# Mutating an antibody against the KH domain of ribosomal protein uS3

The target was the KH type-2 domain of small ribosomal subunit protein uS3 from Elm yellows phytoplasma: IRTLIKNHYPKSTISQIEIKRLKKSNDEFIEIDLYTSKIGIIQGPENKNKNSLINKIEKLINKKIQINIFEVK

The starting binder was an antibody Fv: VH: QVQLVQSGAEVKKPGASVKVSCKGSGYTFKYYYMHWVRQAPGQRLEWIGEINIQFEYEKYNQKFKGRVTLTVDISASTAYMELSSLRSEDTAVYYCARNRSESSPRIPAIWGQGTLVTVSS VL: DVVMTQSPLSLPVTPGEPASISCRSSQSLERYHGVQFLNWYLQKPGQSPQLLIYGASNRASGVPDRFSGSGSGTDFTLKISRVEAEDVGVYYCMQSLHDTLTFGQGTKVEIK

The site lay mainly along the target's strands. The heavy chain's CDR-H2 loop covered target L22, K24 and F29, while CDR-H3 reached N68 and the helix residue K50. The light chain met target S15, Q16, E18, Y35, F70, V72 and K73.

Every structure and change in binding was predicted, not measured. Binder residues are marked heavy or light and numbered sequentially along each chain.

## Heavy Y33→W + heavy R100→K

Heavy Y33 hydrogen-bonded to target E31, and heavy R100 had no lasting contact. The pair was predicted to be about neutral for binding relative to the starting design. Tryptophan, lacking the hydroxyl, only grazed target E31 and Q66, and lysine remained unengaged. New CDR-H3 hydrogen bonds to target K50, Q66 and I69 may have compensated. Neither mutation was kept.

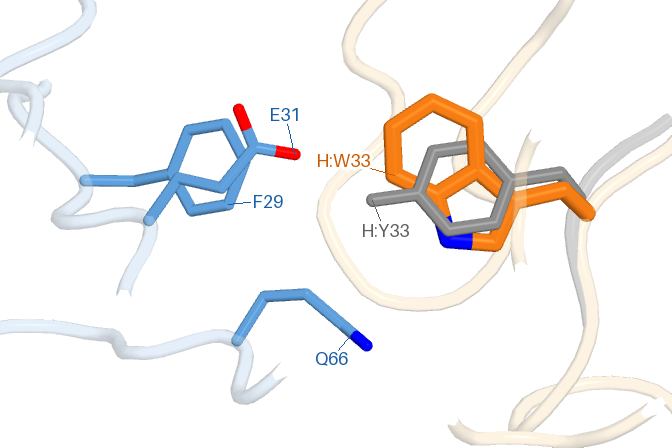
Heavy Y33→W, with the old side chain gray, the new one orange and target F29, E31 and Q66 blue. Each close-up shows one of several predicted models, with close polar atoms joined by dashes; the description keeps to bonds found in a majority of the models.

## Heavy Y57→E + light N58→Q

Heavy Y57 rested against target L22, K24 and F29, and light N58 hydrogen-bonded to target K73. The mutant complex was predicted to be far less stable. Its geometry was uncertain, but a carboxylate would plausibly suit the nonpolar leucine and phenylalanine poorly.

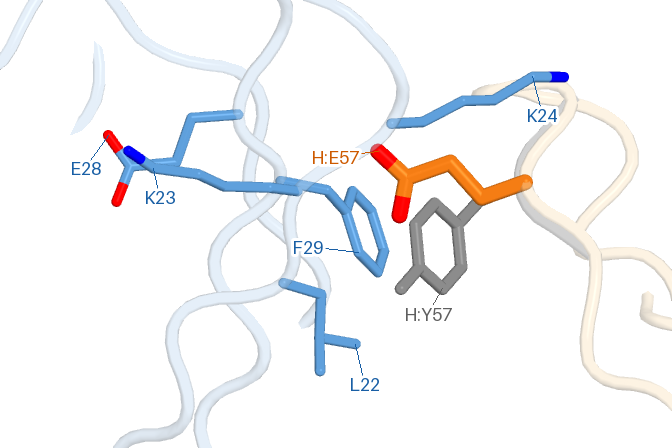
Heavy Y57→E, laid onto the earlier pose, with target L22, K23, K24, E28 and F29.

## Heavy E56→W + light F37→V

Heavy E56 made a backbone hydrogen bond to target K24, and light F37 lay against target F70. These mutations were expected to make a much looser binder. No reliable arrangement emerged, although valine may have been too short to replace the aromatic contact.

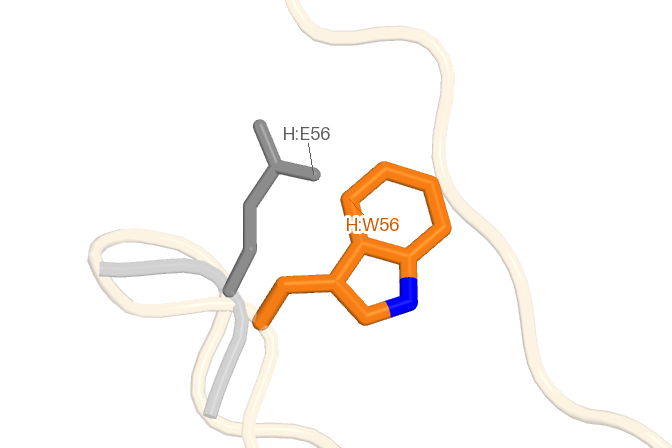
Heavy E56→W, with no target residue near enough to draw.

## Heavy Y57→L + light V35→M

Heavy Y57 covered target L22, K24 and F29, while light V35 touched target Y35 and V72. The mutant was predicted to associate far less readily and could not be placed with confidence. Both replacements were hydrophobic, suggesting that shape also mattered at one or both positions.

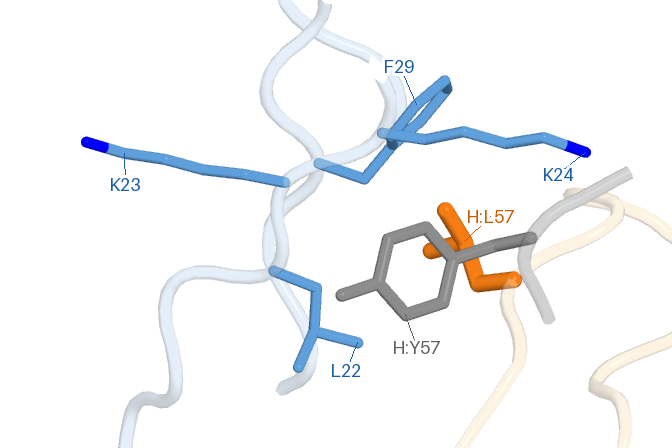
Heavy Y57→L beside target L22, K23, K24 and F29.

## Heavy E102→Q + light F37→W

Heavy E102 formed a salt bridge with target K50 and a hydrogen bond to target Q43; light F37 touched target F70. Predicted binding became much weaker. Without a dependable structure, the lost charge and the bulkier ring both remained possible causes.

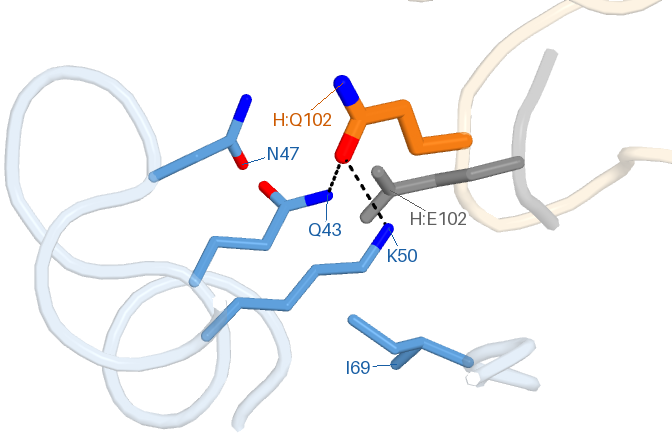
Heavy E102→Q with target Q43, N47, K50 and I69.

## Heavy N52→L + light Y32→P

Heavy N52 only brushed target Q66, whereas light Y32 lay against target Q16 and Y35. The computed effect on binding was roughly neutral, and the starting design was retained. Leucine settled against target F29 and Q66, but proline gave up the tyrosine's packing. Heavy Y57 also lost target K24, and light R31 lost target Y35. Gains and losses may have cancelled.

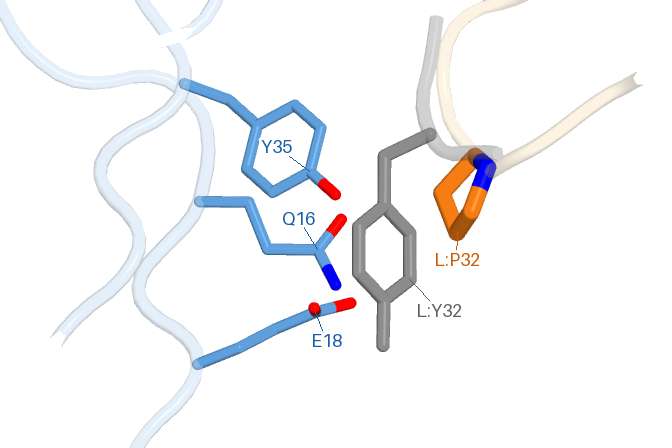
Light Y32→P with target Q16, E18 and Y35.

## Heavy S103→M + light R31→I

Heavy S103 skimmed target I69 and F70; light R31 formed a salt bridge with target E18 and touched target Y35. The modelled complex was about as stable as before. Methionine reached target I39 and I69, and heavy Y33 gained target Q66, but the new isoleucine made no lasting contact. Added packing perhaps offset the lost bridge. The pair was not kept.

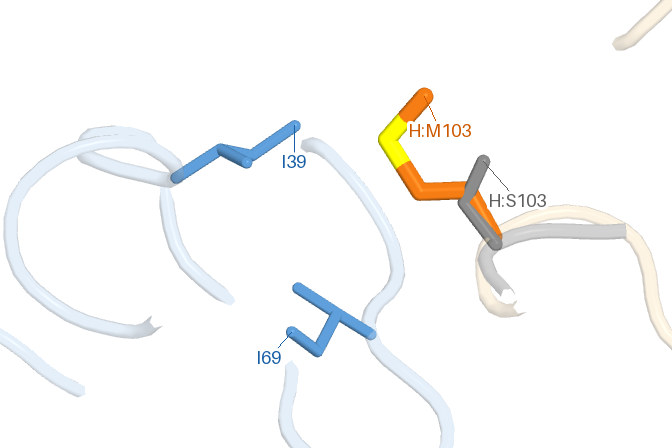
Heavy S103→M with target I39 and I69.

## Heavy N52→Q + heavy E102→Y

Heavy N52 scarcely reached target Q66, and heavy E102 engaged target Q43 and K50. The prediction was a looser binder. Its placement was unresolved, but tyrosine could not supply the negative charge facing the lysine, a possible cost.

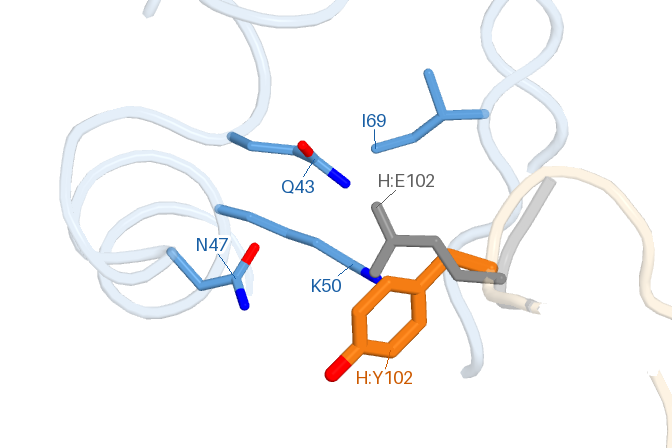
Heavy E102→Y with target Q43, N47, K50 and I69.

## Heavy N52→L + light H33→Y

Heavy N52 grazed target Q66, and light H33 rested on target S15 and V72. The mutant was predicted to associate far more readily and became the best design so far.

Leucine again met target F29 and Q66. Tyrosine preserved the histidine's packing and, with its longer reach, hydrogen-bonded to the backbone of target S15. Heavy S103 gained a backbone-to-backbone bond with target I69, although heavy Y57 again lost target K24 and light R31 lost target Y35. The added bonds and nonpolar packing probably outweighed those losses. Neither mutation could take sole credit, since light Y32→P might earlier have masked a benefit from leucine.

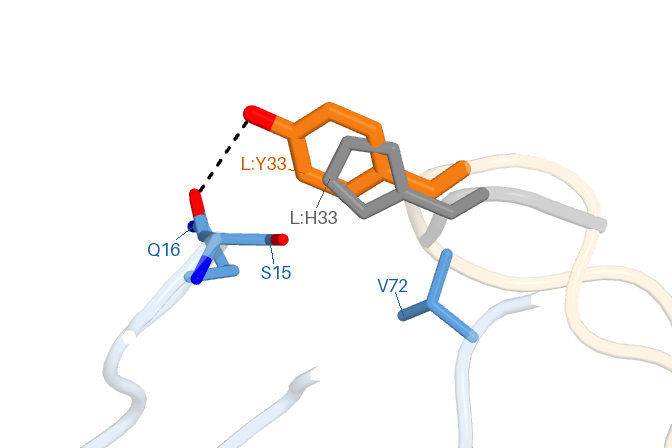
Light H33→Y with target S15, Q16 and V72.

## Heavy F55→V + light R31→W

In the new background, heavy F55 contacted target F29, K64, I65 and Q66, and light R31 paired with target E18. The mutations were predicted to weaken binding greatly. No trustworthy structure resulted; losing the broad phenyl ring, the charge pair or both could have been responsible.

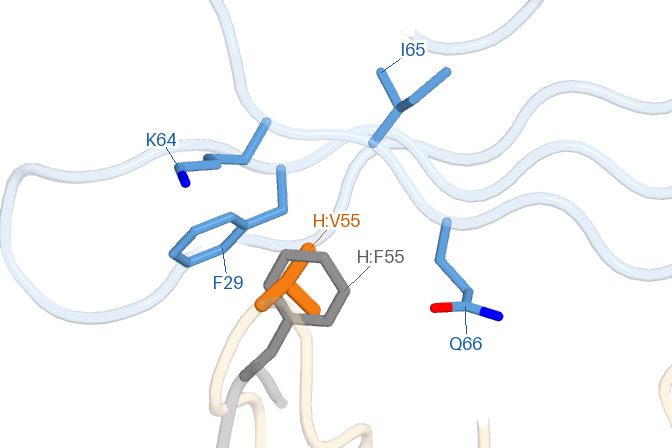
Heavy F55→V with target F29, K64, I65 and Q66.

## Heavy E102→D + light F37→M

Heavy E102 bridged to target K50, and light F37 touched target F70. The pair was predicted to be detrimental to binding. Methionine kept its contact, but aspartate lost the bridge and only brushed target Q43, suggesting that the acid needed glutamate's extra length. Light R31 also switched its salt bridge from target E18 to D33 and engaged target Y35.

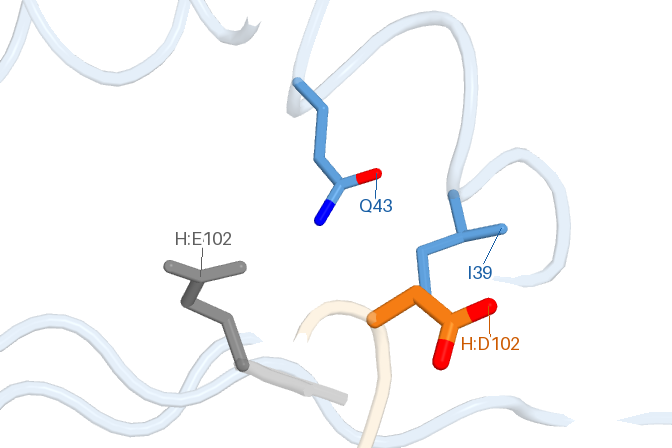
Heavy E102→D with target I39 and Q43, the old binder laid onto the new pose.

## Heavy F55→Y + light S57→D

Heavy F55 covered target F29 and K64 through Q66, while light S57 hardly reached target K73. The complex was expected to be less stable. Yet tyrosine kept the packing and bonded to the backbone of target I65, and aspartate formed a salt bridge with target K73. These polar gains may not have repaid the cost of shedding water, or the accompanying loss of the backbone bond between heavy S103 and target I69.

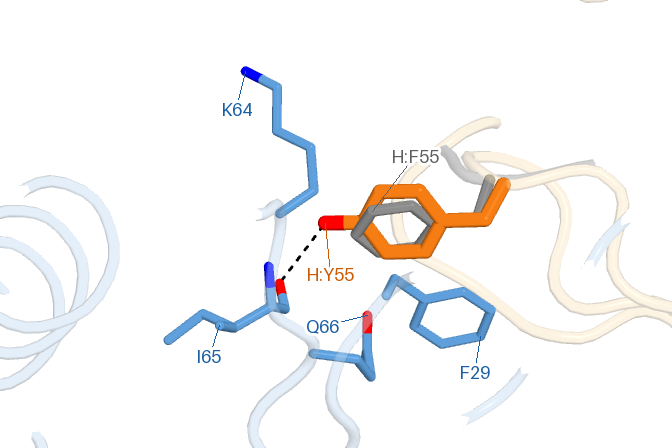
Heavy F55→Y with target F29, K64, I65 and Q66.

## Heavy P108→L + light D99→E

Neither heavy P108 in CDR-H3 nor light D99 in CDR-L3 consistently touched the target. Together the mutations gave a predicted tighter binder, which became the best design so far. The new residues made no lasting contact either, though light R31 regained its packing against target Y35. The contacts did not clearly explain the gain; an indirect effect on loop shape was possible.

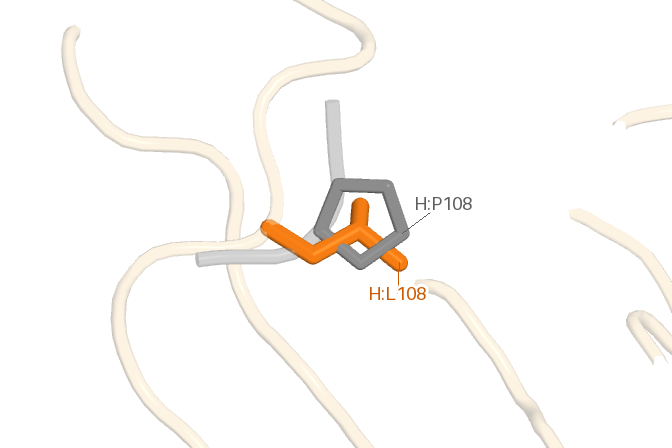
Heavy P108→L, with no target residue near enough to draw.

## Heavy F55→W + light F37→E

Heavy F55 now touched target F29, K64 and I65, and light F37 still met target F70. The mutant was predicted to associate far less readily than the best design so far. Tryptophan exchanged packing against target I65 for a bond to its backbone, while glutamate nearly lost target F70, probably a poor partner for a charge. Light R31 lost its bridge to target E18. Its new contacts with target Y35 and F70, and that of heavy Y57 with target K24, apparently did not compensate.

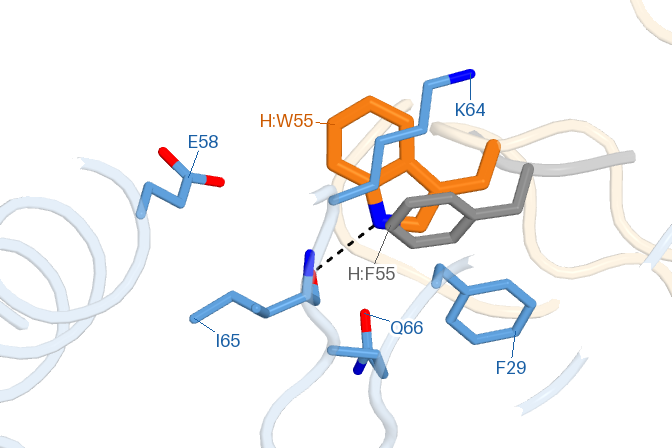
Heavy F55→W with target F29, E58, K64, I65 and Q66.

## Heavy S103→G + light Y32→T

Heavy S103 hydrogen-bonded to target K50 and the backbones of I67 and I69, and rested against N68 and I69. Light Y32 covered target Q16, E18 and Y35, also bonding to E18. Predicted binding was much weaker. Both smaller residues made only glancing contacts, and heavy E102 lost its links to target K50 and Q66. Despite some new packing nearby, the loss of this polar network and of the tyrosine's surface probably dominated.

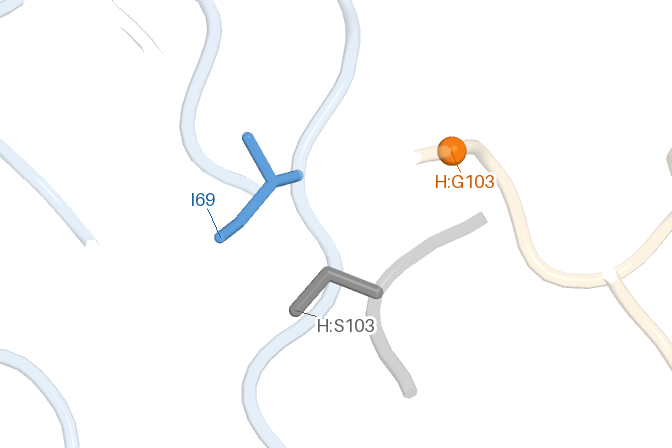
Heavy S103→G with target I69, the old binder laid onto the new pose.

## The final design and the target's preferences

The best design overall carried heavy N52→L + heavy P108→L + light H33→Y + light D99→E. Its interface was confidently modelled, and its predicted binding was far better than at the start.

Its sequence was: VH: QVQLVQSGAEVKKPGASVKVSCKGSGYTFKYYYMHWVRQAPGQRLEWIGEILIQFEYEKYNQKFKGRVTLTVDISASTAYMELSSLRSEDTAVYYCARNRSESSPRILAIWGQGTLVTVSS VL: DVVMTQSPLSLPVTPGEPASISCRSSQSLERYYGVQFLNWYLQKPGQSPQLLIYGASNRASGVPDRFSGSGSGTDFTLKISRVEAEDVGVYYCMQSLHETLTFGQGTKVEIK

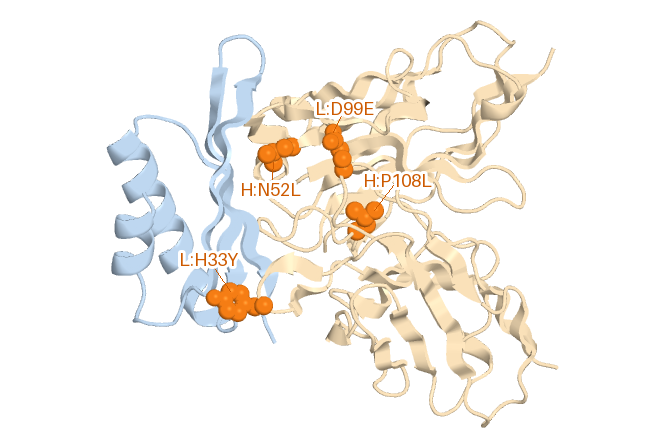
The final complex, with the target pale blue, the binder pale orange and the mutated side chains as orange spheres.

The predictions favored nonpolar and aromatic side chains over two target patches. Heavy L52, F55 and Y57 gathered around target F29, while light Y32, V35 and F37 covered target Y35, V72 and F70. Beside them, tyrosine at light 33 reached the backbone of target S15.

The favored polar contacts included glutamates at heavy 102 and 58 facing target K50 and K24, arginine at light 31 facing target E18, and neutral light S57 and N58 bonding to target K73. Serine at heavy 103 paired with the target strand at I69.

The predictions disfavored mutants that put acids at heavy 57 or light 37, replaced heavy F55, shortened or neutralized heavy E102, or trimmed heavy S103 and light Y32 together. Because every mutant carried paired mutations, these preferences applied more securely to the combinations than to any single residue.